Designing a minibinder for an iron-siderophore transporter's ATP-binding protein

Our starting design is a 69-residue minibinder that threads its strands among those of its target, the ATP-binding protein of an iron-siderophore uptake ABC transporter from Actinomycetes. Nothing here rests on measured binding: every structure and every effect is a prediction.

The target sequence: MLRRFSRADEAAVEAALASTGTADLADRRADELSGGQRQRAWIAMVLAQETPLVLLDEPTTYLDVAHQIDVLNVLHRLVTQGRTVVAVLHDLNHAARYATHLVAMRDGRIVAEGHPASTVGTALVAEVFGMPNQVVPDPVTGAPLVVPADTREPAAG

The starting design: MFEELVEVVERLSGDDGERLVIIVADDWSEYRRELIRALIDYLERKGIKYVVVDDPDDPPPPYIRINIP

Backbone model:
Amino acid sequence: MLRRFSRADEAAVEAALASTGTADLADRRADELSGGQRQRAWIAMVLAQETPLVLLDEPTTYLDVAHQIDVLNVLHRLVTQGRTVVAVLHDLNHAARYATHLVAMRDGRIVAEGHPASTVGTALVAEVFGMPNQVVPDPVTGAPLVVPADTREPAAG
Amino acid sequence: MFEELVEVVERLSGDDGERLVIIVADDWSEYRRELIRALIDYLERKGIKYVVVDDPDDPPPPYIRINIP
């Protein structure tokens, strides 16, 4: 569903495109864009609505790693600008780096919630994701960094 | 079922330092739509203006008119 934009909407879209790293795409048709570029452009258009709350349902799906970080940085900026952001993500390390409040769920119930530094630990990750792991400080941010255990079968010789 | 999550979101919306709420789970496929629906229902009941990004029931438009000189 495509909404028509006023001049005020156009300025908000241009600012949103700049904040998502998609300003260079503003002069192109959507069918000329890759799936990741279209997703970023669509996110920019939606964010131009300037609502006090933004709900995102796996906004980094189908993006390469660099573009995933670009989207997460946009979410961070929205928060510093006074918006409330609620996002559903698959990537626990992205969540640990970016969240001000993390909610870990299993079977439709909250297992833990709080700041990542006090929430993300080896026991929680094993419980929620069924994954043997260790948690170490991220060398860049100090946030919890989840490292999956090496469960490969050893080579036979 | 998602009343606990709604309560977390409600509590945090008034806290200046905790406005980026990220939800993670082991396997989303059974619960994700219900979770998103529960959050939307809460926001609508409270009259909170919101936008949903990447809603599976409202996919991105196939055409974006960005600029044609």
């Amino acid at each position: 569903m495509l909404r028509r934009f006023s001049r005020a909407d156009e300025a908000a879209v241009e600012a949103a495109l700049a904040s998502t790293g998609t300003a260079d795409l503003a002069d192109r048709r959507a069918d000329e864009l890759s799936g990741g570029q279209r997703q970023r452009a669509w996110i920019a258009m939606v964010l131009a609505q300037e609502t006090p709350l933004v709900l995102l349902d796996e906004p980094t799906t189908y993006l390469d790693v660099a573009h995933q970080i670009d989207v997460l940085n946009v979410l961070h900026r929205l928060v510093t600008q006074g918006r409330t952001v609620v996002a559903v993500l698959h990537d626990l390390n992205h969540a640990a780096r970016y969240a001000t409040h993390l909610v870990a769920m299993r079977d439709g119930r909250i297992v833990a919630e709080g700041h990542p530094a006090s929430t993300v630990g080896t026991a929680l990750v094993a419980e929620v994701f069924g994954m043997p792991n260790q948690v170490v400080p991220d060398p860049v941010t100090g946030a919890p960094l989840v490292v999956p255990a090496d469960t490969r079968e050893p080579a036979a010789g | 079922m998602f009343e606990e999550l709604v309560e977390v979101v409600e509590r945090l919306s008034g806290d200046d330092g905790e406005r980026l709420v990220i939800i993670v789970a082991d396997d989303w496929s059974e619960y994700r739509r219900e979770l998103i629906r529960a959050l939307i229902d809460y926001l609508e009941r409270k009259g909170i203006k919101y936008v949903v990004v990447d809603d599976p029931d409202d996919p991105p438009p196939p055409y974006i008119r960005i600029n044609i000189p």

The binder's first strand, Arg19 to Val24, makes backbone hydrogen bonds with target Val85 to Leu89 on one side and Thr100 to Met105 on the other. Its second strand pairs with target Leu53 to Asp57, and its two helices lie across these strands. Each mutant alters the binder and is compared with the best design so far.

The first mutant combines E4T, V21A and L39Y, and computed binding goes down sharply. Binder Glu4 rests against target Ile110, whereas threonine finds no lasting partner. Ala21 keeps its strand pairing and its contact with target Val86, and Tyr39, still against target Leu55, adds a hydrogen bond to the Leu53 backbone. The pose shifts, and binder Phe2 and Leu5 leave target Met105 and Val103, respectively. We cannot single out any one substitution.

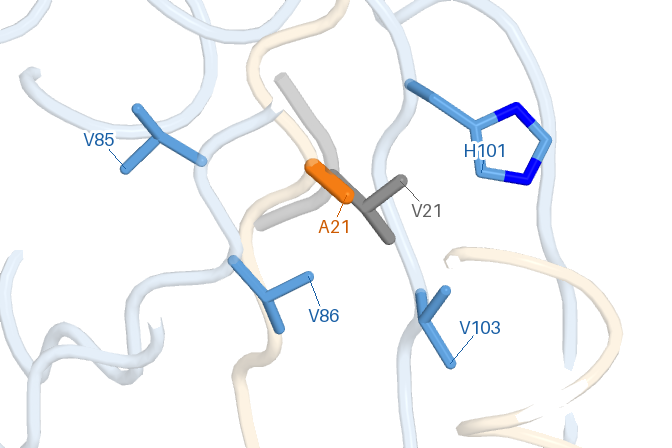
V21A near target Val85, Val86, His101 and Val103, with the old side chain gray, the new one orange and the target's residues blue. These views use one predicted model apiece and draw its polar contacts as dashes; the description keeps to bonds found in a majority of the models.

With D58N, predicted affinity is about the same. This binder loop residue only grazes target Met1 and Trp42 in either form, so its charge seems to matter little.

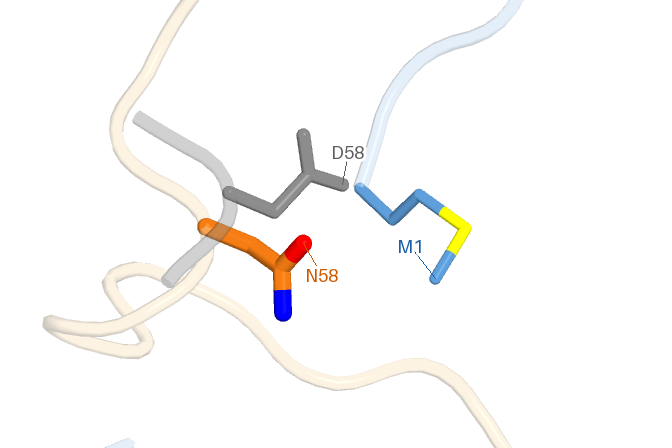
D58N beside target Met1.

P56D leaves the modelled interaction essentially unchanged. The proline brushes target Asp57, and the aspartate brushes Tyr62. This loosely engaged loop position apparently needs no rigid ring.

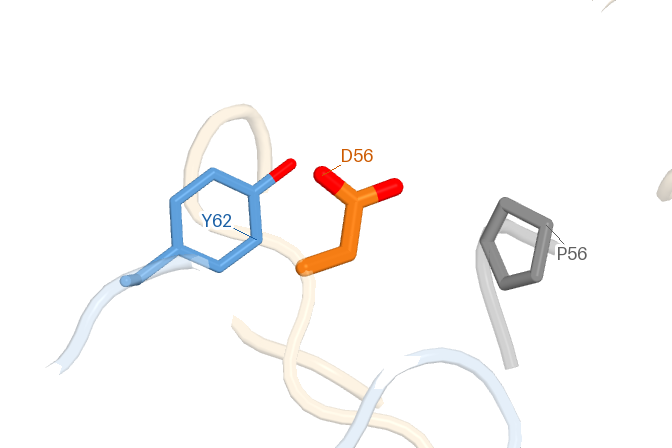
P56D near target Tyr62, with the old binder laid onto the new pose.

For L20T, the predicted effect is neutral. Leucine, in the binder's first strand, nestles against target Val79, Val85 and Tyr98. Threonine trades these for Ala99 while keeping the backbone bonds to Thr100 and His101. Its branched shape suits a strand, which may offset the smaller greasy surface. We keep leucine.

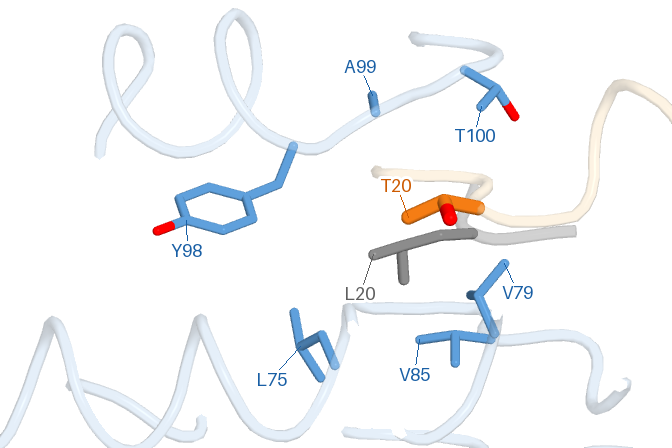
L20T among target Val79, Val85, Tyr98, Ala99 and Thr100.

Next comes A25M, and computed binding holds steady. Both side chains touch target Met105 from just beyond the binder's first strand, while binder Trp28 loses contact with target Val88. The extra length brings no net gain, so alanine stays.

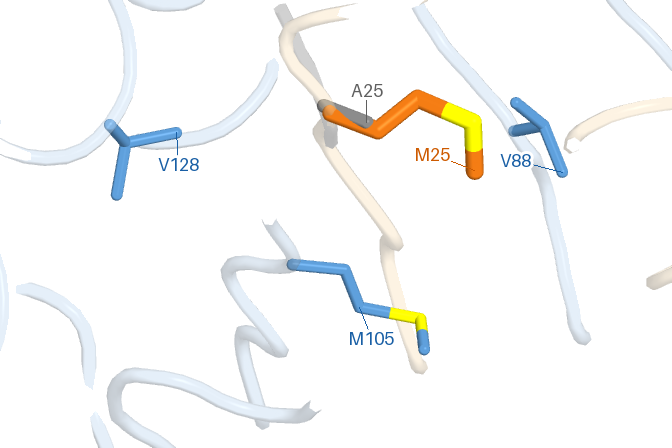
A25M with target Val88, Met105 and Val128.

When F2Y, L39K and D54E come together, the modelled interaction gets much weaker. No reliable placement emerges, so we have only the old contacts: binder Phe2 against target Met105 and Gly108, Leu39 against target Leu55, and Asp54 loosely near target Asp57 and Glu58. Putting a charged lysine against a leucine could be costly, but its effect is not isolated.

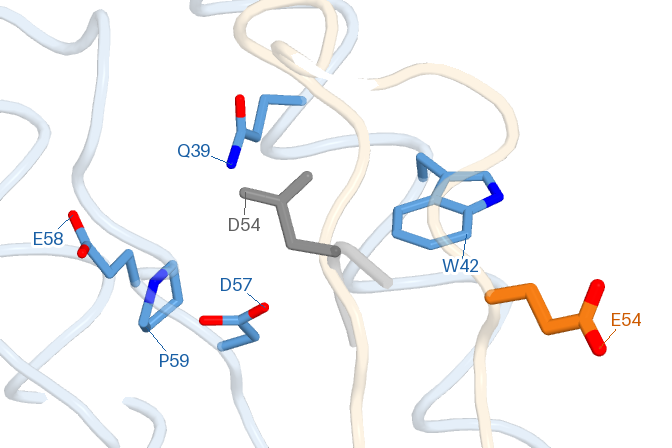
D54E near target Trp42, Asp57 and Glu58, with the mutant laid onto the earlier design's pose.

With R32N, predicted affinity decreases. From the binder's second helix, arginine forms salt bridges with target Asp57 and Glu58 and leans on Val88. The short, neutral asparagine only skims Val88, and binder Val53 also loses its backbone bond to target Asp57. This acidic patch probably calls for both reach and positive charge.

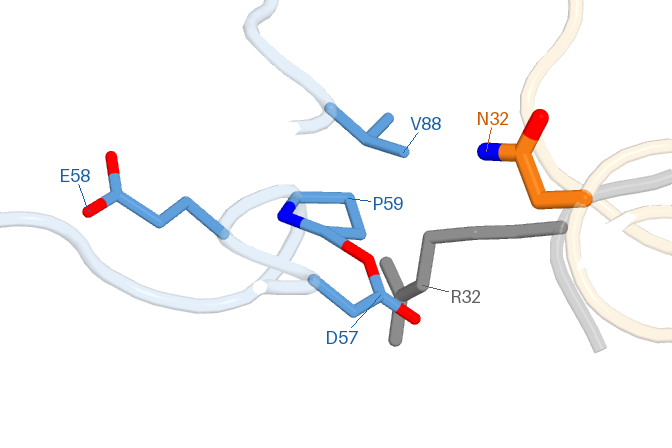
R32N facing target Asp57, Glu58 and Val88.

The predicted effect of I64V is positive. Isoleucine, in the binder's third strand, touches target Ala30, Ala41 and Met45, yet valine holds no consistent contact. Elsewhere, binder Glu18 gains contact with target Val79 and a backbone hydrogen bond to Thr100. The smaller residue may let the binder settle differently, but the local contacts do not explain the gain. This becomes the best design so far.

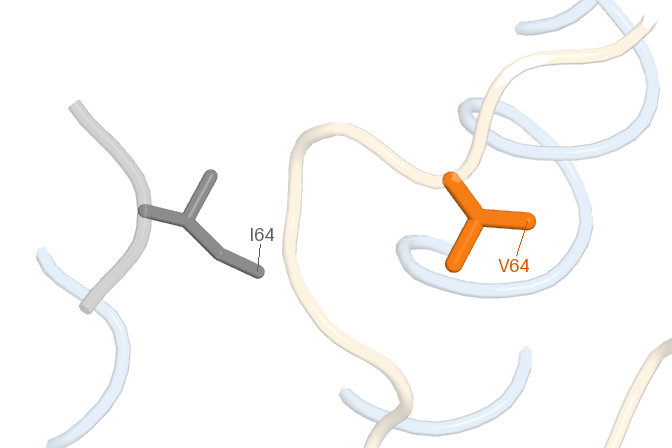
I64V, with the old binder laid onto the new pose and no target residue close enough to be drawn.

With V24W, computed binding goes down. Valine ends the binder's first strand against target Leu92, Ala104 and Phe129. Tryptophan keeps those neighbours and the backbone pairing, and also reaches Leu102 and Val125. Touching more residues need not mean fitting better, and the large ring may crowd this site.

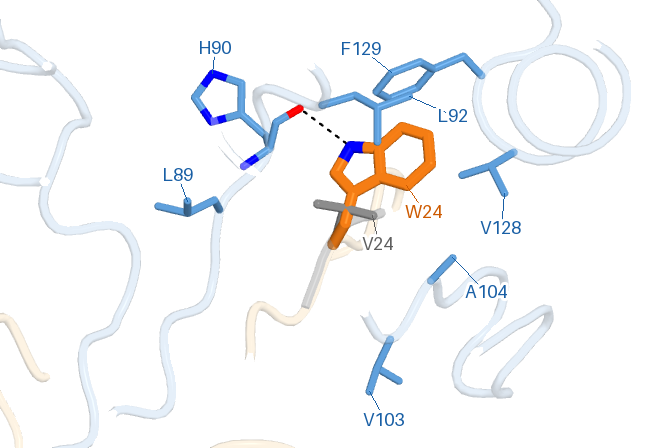
V24W among target Leu92, Ala104, Val128 and Phe129.

V51S makes the modelled interaction weaker. In the binder's second strand, valine sits against target Val46 and Val54. Serine keeps the backbone pairing but exchanges that nonpolar contact for hydrogen bonds to target Gln49 and Thr51. These seem a poor return for leaving hydrophobic surface uncovered.

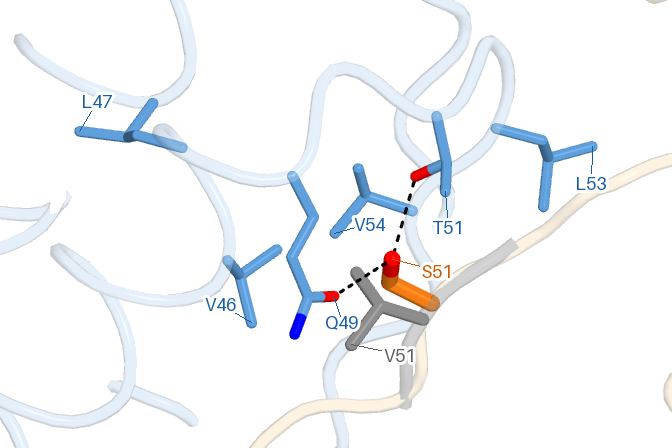
V51S near target Val46, Gln49, Thr51 and Val54.

For L20N, the predicted effect is negative. Asparagine still touches target Val79 and bonds to the Tyr98 backbone, but loses leucine's nonpolar contact with Val85 and Tyr98, and binder Glu18 gives up its recent contacts. Since threonine was tolerated here, losing leucine's contacts is unlikely to be the whole story. Asparagine is more polar and less suited to a strand, which may be the difference.

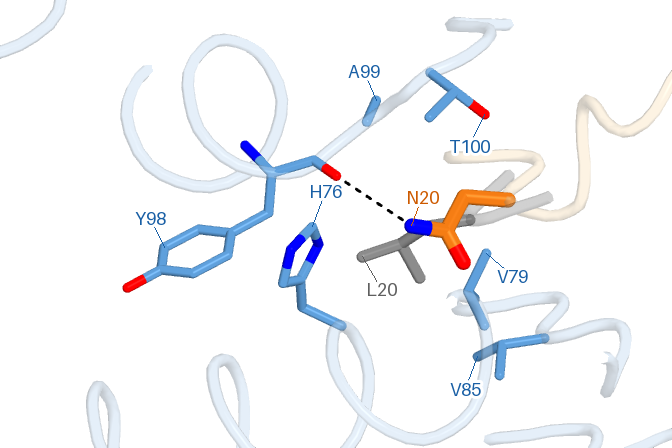
L20N among target Val79, Val85, Tyr98 and Thr100.

With L5D, predicted affinity decreases steeply. Leucine in the binder's first helix covers target Val103, whereas aspartate only grazes Met105, Gly108 and Ile110. Its binder neighbours Phe2 and Glu4 also let go of target Met105 and Ile110. A charge facing this oily surface probably unsettles that end of the helix.

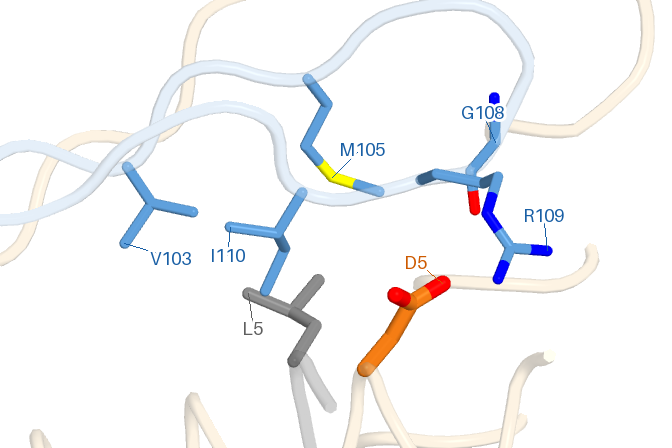
L5D near target Val103, Met105 and Ile110.

The next mutant carries I22V, R32H and K49N, and computed binding goes down by a wide margin. Binder Val22 retains isoleucine's contacts with target Leu89, Ala95 and Ala99 but misses Tyr98. His32 makes a hydrogen bond to target Asp57 in place of the salt bridges, and Asn49 stays by target Thr51 and Pro52, as lysine does. The lost charge pairing echoes R32N, though the other substitutions may contribute.

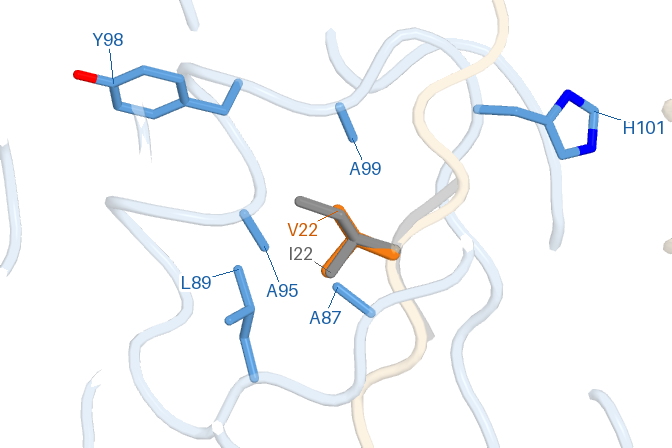
I22V among target Leu89, Ala95, Tyr98 and Ala99.

With S13V, the modelled interaction gets stronger. Serine in the binder's first helix lightly touches target Thr84, and valine just as lightly touches Leu53. A nonpolar side chain may suit that neighbourhood, but such faint contacts leave the reason open. Val13 joins Val64 in the best design so far.

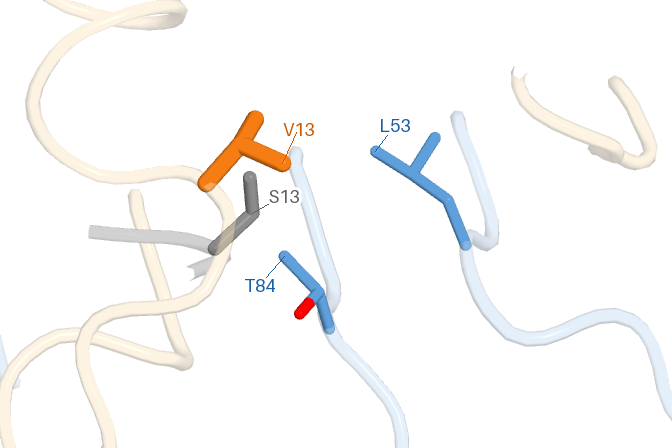
S13V near target Leu53 and Thr84.

Combining R19K, V52L and D54S, we find that predicted affinity increases. Binder Lys19 loses arginine's hydrogen bonds with target Gly82 and Thr100, rests on Thr84 and stays paired with Val85. Leu52 lies against target Leu55, as valine does. Ser54 draws back from target Asp57, removing a negative charge beside another, which may ease repulsion. Binder Leu20 also gains contact with target Leu75. The credit belongs to the group, and all three are carried forward.

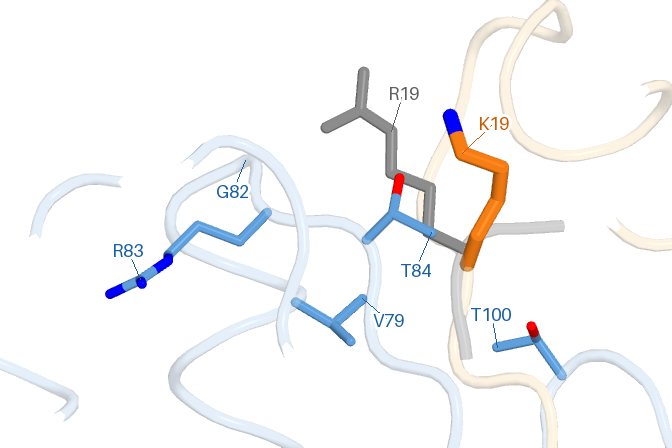
R19K near target Gly82, Thr84 and Thr100.

L5I has a neutral predicted effect. Isoleucine preserves the contact with target Val103 and adds Ile110, while binder Phe2 slips off target Met105. Set beside L5D, this suggests that hydrophobic character matters more here than exact shape. Leucine stays.

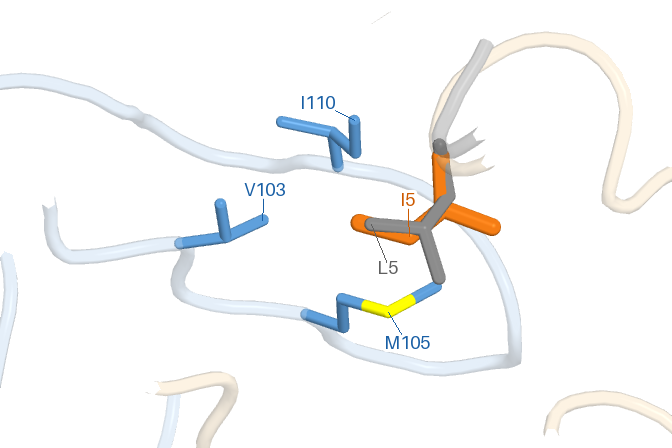
L5I against target Val103, Met105 and Ile110.

With V21I, computed binding stays about level. Both residues pair through the backbone with target Val85 and Ala87 and touch Val86. The added carbon seems to fit without offering any advantage, so valine remains.

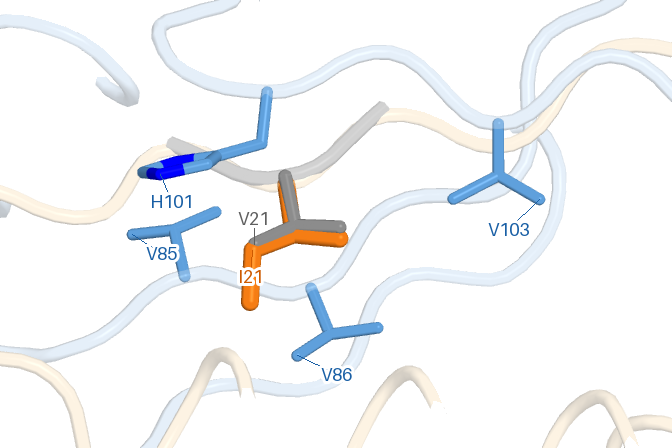
V21I near target Val85, Val86, His101 and Val103.

The best design overall carries S13V, R19K, V52L, D54S and I64V. Its predicted binding is far stronger than that of the start, and its interface is modelled with confidence.

The final sequence: MFEELVEVVERLVGDDGEKLVIIVADDWSEYRRELIRALIDYLERKGIKYVLVSDPDDPPPPYVRINIP

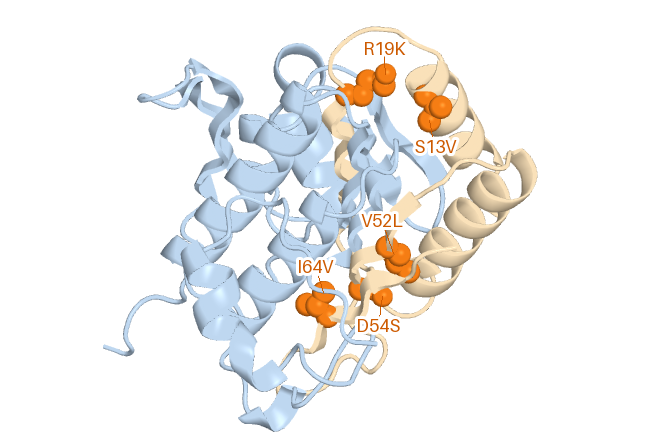
The final complex, with the target pale blue, the binder pale orange and the side chains that differ from the start as orange spheres.

So what does this target want? The predictions favor a binder whose residues 19 to 24 and 51 to 53 pair with the target's strands, using mostly nonpolar, strand-friendly side chains. That means leucine or threonine at binder position 20, valine or isoleucine at 21, a compact valine at 24, and valine at 51 against target Val46 and Val54. Binder Ile22 and Leu39 also cover hydrophobic surface, though neither is tested alone.

From the binder's helices, the predictions favor leucine or isoleucine at 5 over target Val103, and arginine at 32 to meet target Asp57 and Glu58. Valine at binder positions 13 and 64 helps for less clear reasons, and Lys19, Leu52 and Ser54 help as a set. Positions 25, 56 and 58 tolerate the substitutions tried. The predictions argue against a negative charge at 5, asparagine at 20, a bulky ring at 24, a short neutral residue at 32 and a small polar one at 51.